Substitutions in a nanobody against 2-nitropropane dioxygenase

The target is a 2-nitropropane dioxygenase from Flavobacteriales, possibly just one domain of it.

Target sequence: MATKLTELLQIKHPIIQAPMFLVSNVAMVQEAMKGGIAGCIPALNYRTLDELRDALKLLKRTKVNGGAFGFNLIVNKSNVKYKEQLKVICEEGCDFIITSLGSPEETINQAHRVGIKVFCDVTDLNLQKK

Starting nanobody, numbered sequentially along the chain: QVQLVETGGGLVQTGGSLRLSCKASGRTIGDATTGWFRQAPGKERDFVAKIYRVSSRTTYADSVKGRFTISRDNASNMVYLLMNNLKPEDTAVYYCAAVWEYRIDADSSSDYDYWGQGTQVTVSS

Modelled complex:
């Protein structure tokens, strides 16, 4: 079945496994990709930037055709690590970012220039940007 | 050590189709942003299409959008350019190019570190 989402992410089924704080992990996303869907992890599940980078590298190494992986970024000022997390994600690469709790504008500006798609969590925002 | 080899060029009639292939060796192509460029006689090398590392997001020059499709097969370490509805203006030497380092936008030939030898595409009227 071809849909907008399956075309955008090059996945088989139009489903994203949710980014769940302290629950979503590399193993879950690896299984999602094997199943032909996308998986997502909150960047804040990782205490250090090095742990985040390691997760990105492992997911990249295990990426399969028909699956996709991404990270959820909290973009408001309460996330003091936001800029550094975005930098690490853009340097390593992934399929997409889901932004929450603020304007996605800065994330969109940086991510699109390196080929990363941005989705907005509309339940947390008055604005929605690609 | 890294090599890119293009195949699939040739002579085709206007309205026809060709598929160009770029085989990478020495490194995993899925970790590279890969582009196709073309150079017509007496002209500079022009961007045609790219596929971003990891994400498989694609970008096309306006002149080929809707007619050309870039794709990647990580298992075979190949990048492809499917060219449909070819026009005489598409006549050029086509080059595969790749970069494994982080690059913003990667729209210029100077953004790419590795290049193939080129394959000629000739579209006759």

All structures and changes in binding described here come from computation, not experiment.

The first candidate, Y52R in the binder's CDR2 loop, has much lower predicted affinity than the starting design. The original Tyr52 rests against the target's Val114 and Gly115, where a helix gives way to a loop. With arginine, the binder cannot be placed reliably. A broad aromatic ring probably suits this uncharged patch better than a flexible, charged side chain.

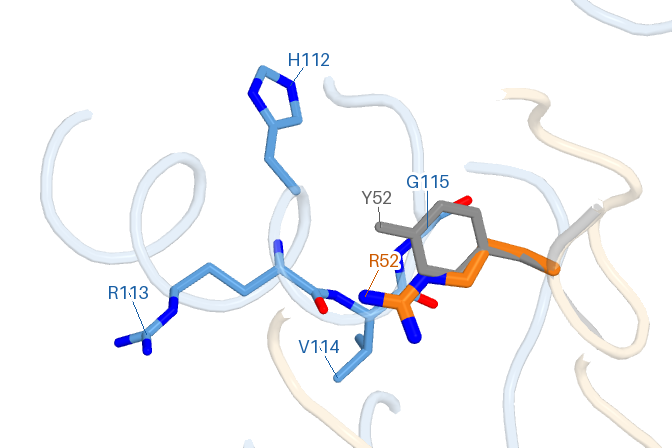
Y52R laid onto the earlier pose, with the old side chain gray, the new one orange and target residues His112 to Gly115 blue. Here and below, any dashes link polar atoms that lie close in one sampled model; the text goes by what most predictions agree on, which may be fewer bonds.

Predicted affinity is lower with I104D, in CDR3, than with the starting design. The binder's Ile104 lies against the target's Arg113. Aspartate might in principle pair with that arginine, but no dependable complex emerges to show it, suggesting that nonpolar contact is more useful here than an opposite charge.

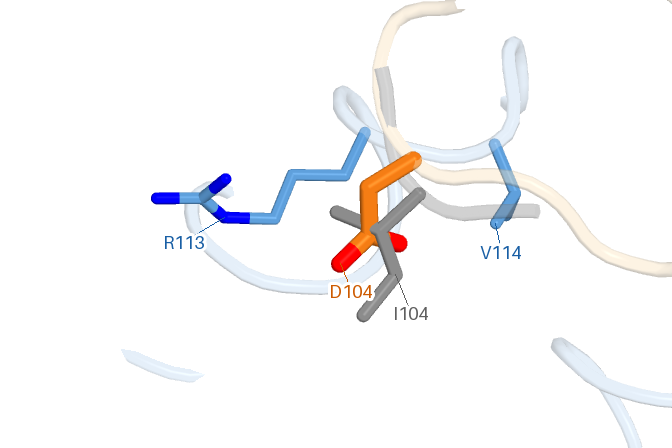
I104D with target residues Arg113 and Val114.

The CDR2 substitution R57E lowers predicted affinity sharply. In the starting design, Arg57 hydrogen-bonds to the backbone of the target's His112 and lies against His112, Gly115 and Lys117. Glutamate might seem a natural partner for the lysine, yet it leaves the binding arrangement uncertain. One possible cause is that its side chain cannot donate a hydrogen bond to the target's backbone.

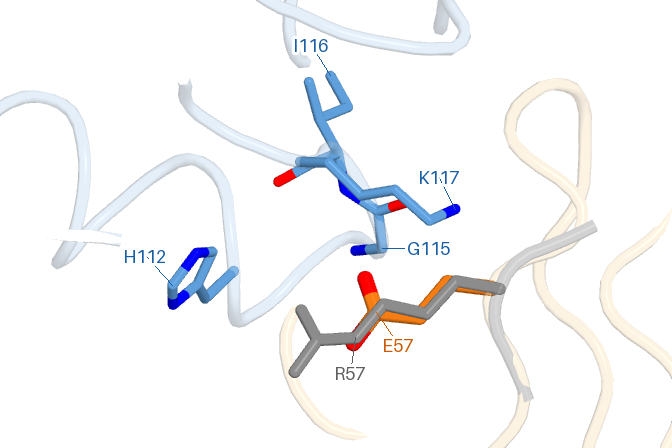
R57E laid onto the earlier pose, with target residues His112, Gly115, Ile116 and Lys117.

With R103E in CDR3, predicted affinity falls below that of the starting design. The binder's Arg103 only grazes the target's Arg113 and Val114, and the glutamate variant has no trustworthy placement. Such faint contacts do not explain the loss.

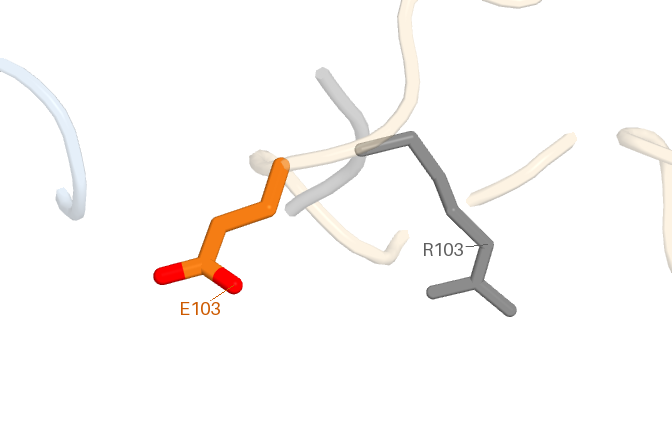
R103E, with no target residue near enough to be drawn.

Leucine at the same position, R103L, gives much lower predicted affinity than the starting design. Again the complex is uncertain, and there was little direct contact to lose. Since both an acidic and a nonpolar replacement do harm, Arg103 may act indirectly, perhaps by supporting the shape of CDR3.

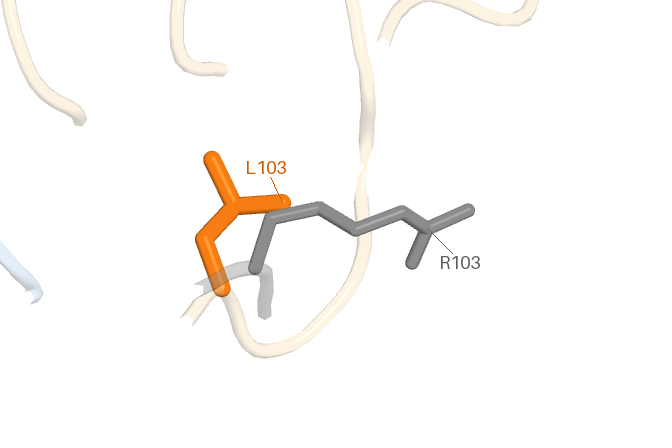
R103L, with no target residue in range to be shown.

The candidate S56Q, in CDR2, leaves predicted affinity about the same. The binder's Ser56 just brushes the target's Lys117, whereas the longer glutamine reaches Gln10 in a target loop. That contact appears to add little, and the starting design remains the best design so far.

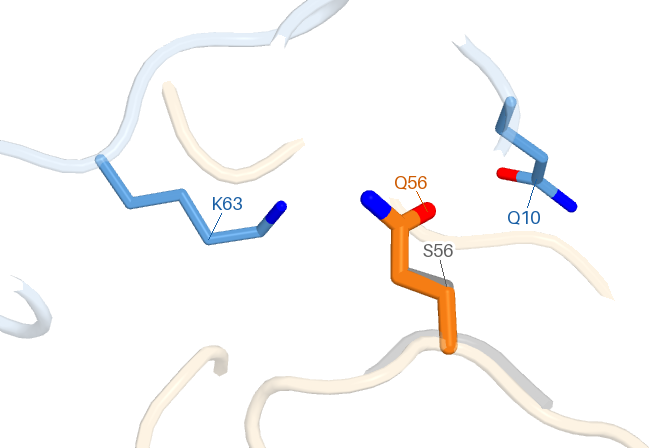
S56Q with target residues Gln10 and Lys63.

For Y52P, predicted affinity is far lower. Proline removes the aromatic ring that covered the target's Val114 and Gly115, and no convincing complex is found. It may also distort the CDR2 backbone, but the similar result with arginine points to the loss of tyrosine's packing as a shared cause.

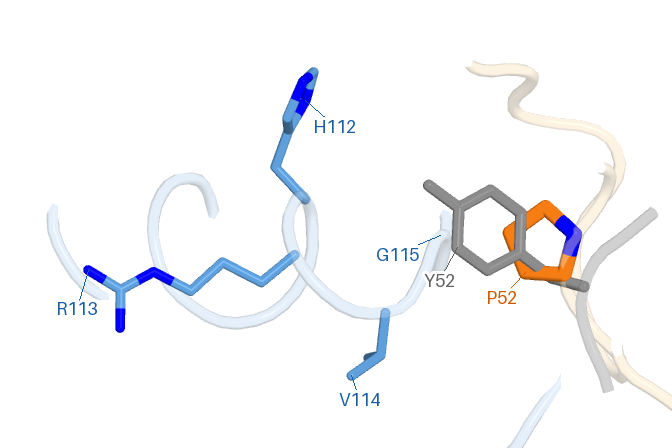
Y52P with target residues His112, Arg113, Val114 and Gly115.

Introducing S55Y into CDR2 brings a large drop in predicted affinity. The binder's Ser55 sits against the target's Asp95 and hydrogen-bonds to the backbone of Gly115, touching two target loops. The tyrosine variant cannot be positioned with confidence. Its ring is probably too large to fit where serine approaches the backbone so closely.

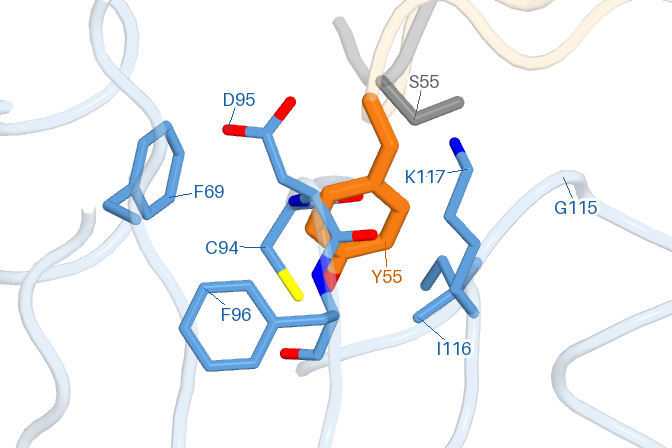
S55Y laid onto the earlier pose, with target residues including Asp95, Phe96 and Gly115.

Next door, V54Y also makes predicted affinity much lower than in the starting design. The binder's Val54 nestles among the target's Lys60, Phe69, Gly93 and Cys94. No reliable arrangement is found with tyrosine, which suggests that this partly nonpolar site has room for a compact side chain but not for a large ring.

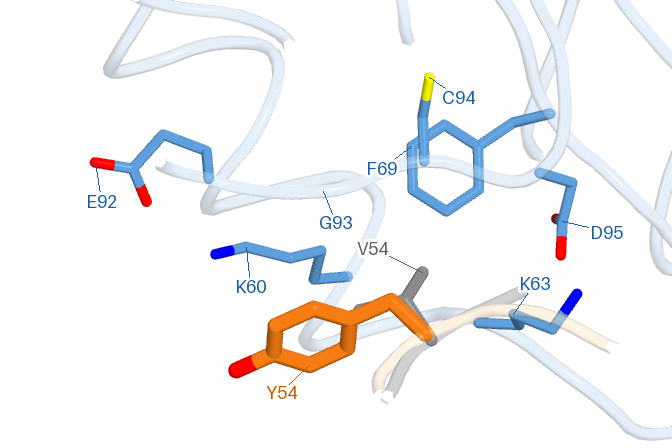
V54Y with target residues including Lys60, Phe69, Gly93 and Cys94.

Predicted affinity is essentially unchanged by D105N in CDR3. The binder's Asp105 meets the target's Arg113 through packing, a salt bridge and a hydrogen bond between the two backbones. Asparagine keeps only the backbone bond, so the charge pair seems to contribute little in this setting. The substitution is not carried forward.

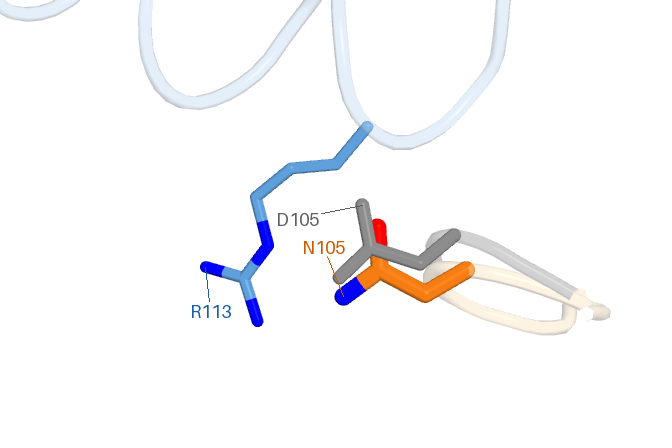
D105N with target residue Arg113.

The substitution R57T raises predicted affinity and gives a new best design so far. Arginine's hydrogen bond to the target's His112 backbone is gone; Thr57 instead bonds to the backbone of Gly115, still packs against that residue, and also hydrogen-bonds to Lys117. Elsewhere, the binder's Ser55 and Asp105 lose their packing against the target's Asp95 and Arg113, respectively. A short, neutral side chain that can both donate and accept hydrogen bonds appears to suit this site. Removing a positive charge beside Lys117 may help, but the glutamate result indicates that this alone is not enough.

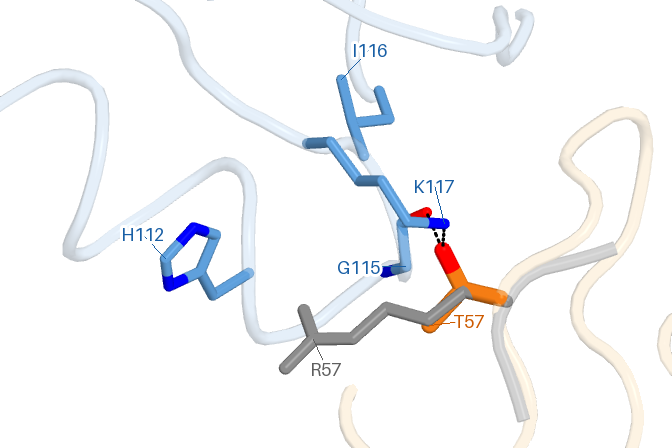
R57T with target residues His112, Gly115, Ile116 and Lys117.

Added to the design carrying R57T, V54N leads to far lower predicted affinity. Asparagine is close to valine in size but polar, and the fit against the target's Lys60, Phe69, Gly93 and Cys94 gives way to an ill-defined complex. Together with the tyrosine result, this implies that binder position 54 needs to be both compact and nonpolar.

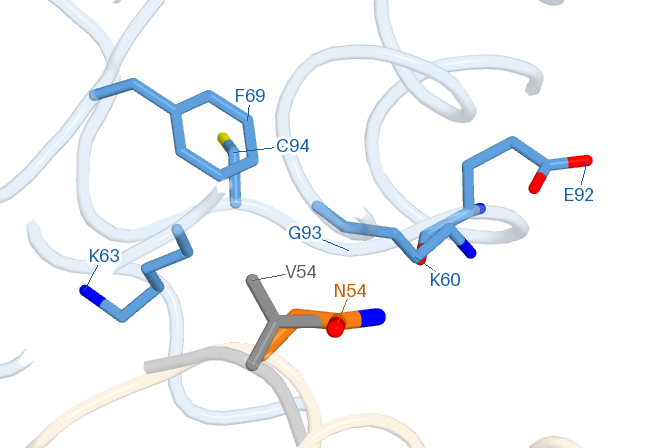
V54N laid onto the earlier pose, with target residues including Lys60, Phe69, Gly93 and Cys94.

Predicted affinity is higher when I104P joins R57T, and the pair becomes the best design so far. Like isoleucine, Pro104 lies against the target's Arg113, and the binder's Asp105 regains its packing there. The binder also gives up contacts present in the R57T design: Ser56 packing against the target's Gln10, and a backbone hydrogen bond linking Asn74 to the target's Asn65. The contacts alone do not clearly explain the gain. Proline may steady CDR3 by restricting its backbone while keeping the nonpolar surface that aspartate lacked.

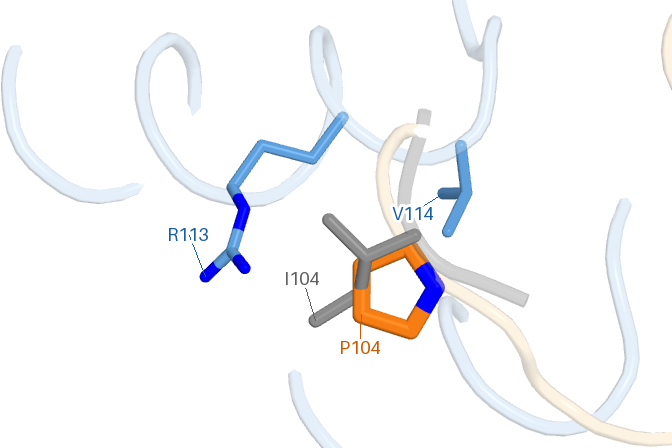
I104P with target residues Arg113 and Val114.

Compared with the R57T/I104P design, the candidate adding S55L has much lower predicted affinity. Leucine has no hydroxyl to reproduce serine's hydrogen bond to the target's Gly115 backbone, and the binder finds no well-defined position. As with tyrosine, extra bulk and loss of that bond are the likely causes.

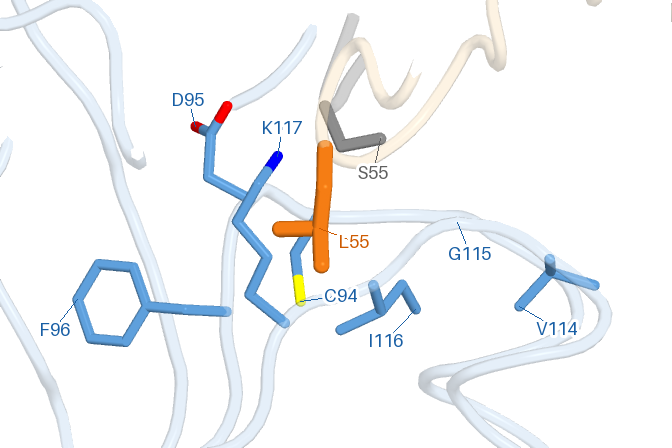
S55L laid onto the earlier pose, with target residues including Asp95, Gly115 and Lys117.

In CDR1, D31Y lowers predicted affinity greatly. In the best design so far, Asp31 lies against the target's Lys60 and forms a salt bridge with it. Tyr31 instead packs against and hydrogen-bonds to the target's Arg113, which otherwise faces CDR3. The change of partner suggests that the binder has shifted, and the new contacts apparently do not repay what is lost.

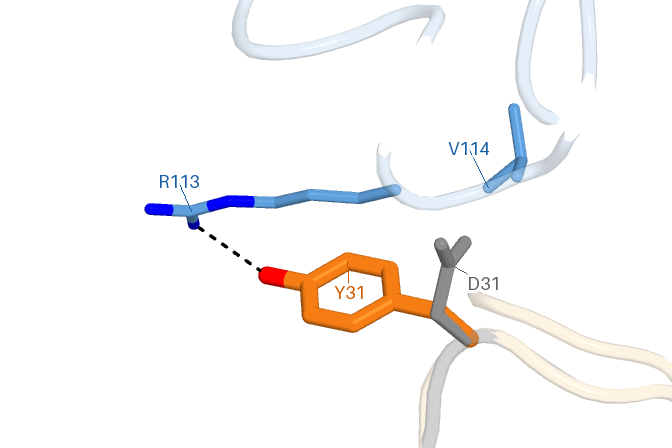
D31Y with the old binder laid onto the new pose, showing target residues Arg113 and Val114.

With S55R, predicted affinity is far below that of the best design so far. Arginine can donate hydrogen bonds, but no credible complex shows it replacing serine's bond to the target's Gly115 backbone. Aromatic, aliphatic and charged replacements all fare badly here, making size the likeliest common problem.

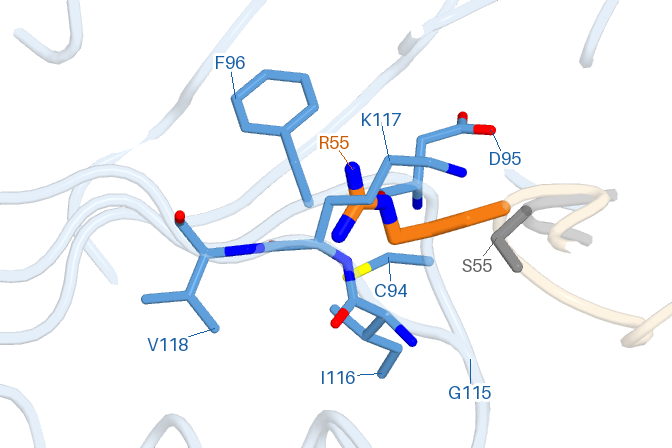
S55R laid onto the earlier pose, with target residues including Asp95, Gly115 and Lys117.

The substitution S56T makes no appreciable difference to predicted affinity and is not kept. The binder's Ser56 now only skims the target's Gln10, and threonine makes fuller contact with it. As with glutamine, touching this target loop seems to earn little.

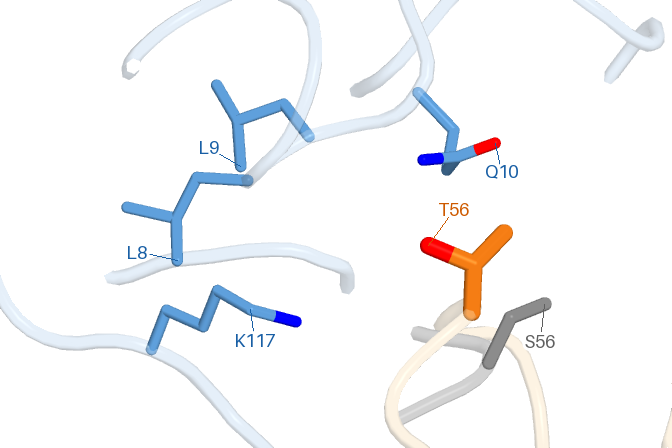
S56T with target residues Leu8, Leu9, Gln10 and Lys117.

The best design overall is R57T/I104P. Its predicted affinity is much higher than that of the starting design, and its interface is modelled with moderate confidence.

Final sequence: QVQLVETGGGLVQTGGSLRLSCKASGRTIGDATTGWFRQAPGKERDFVAKIYRVSSTTTYADSVKGRFTISRDNASNMVYLLMNNLKPEDTAVYYCAAVWEYRPDADSSSDYDYWGQGTQVTVSS

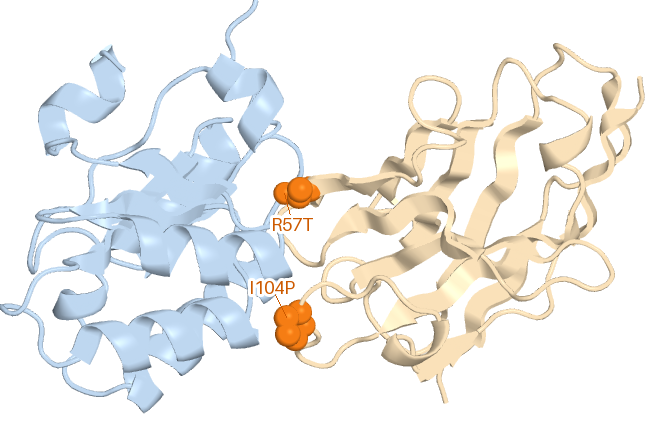
The whole final complex, with the target pale blue, the binder pale orange and the R57T/I104P side chains as orange spheres.

The predictions favor a binder whose CDR2 fits closely against the target around Gly93 and Gly115. They prefer tyrosine at binder position 52 to cover the target's Val114 and Gly115, and a compact nonpolar residue such as valine at 54 beside the target's Phe69 and Cys94. Small hydroxyl-bearing residues, serine at 55 and threonine at 57, suit the target's Gly115 backbone, with the threonine also reaching Lys117.

Outside CDR2, the predictions favor proline at binder position 104 against the target's Arg113, aspartate at 31 opposite the target's Lys60, and arginine at 103 despite its scant contact. Position 56 tolerates glutamine or threonine, and 105 tolerates asparagine. The binder's Arg53 and Tyr102 also meet the target, around Glu91, but remain untested. The changes to avoid are bulk at 54 or 55, polarity at 54, loss of the ring at 52, tyrosine at 31, and acidic residues at 57 or 104, where a nearby positive charge on the target does not translate into higher predicted affinity.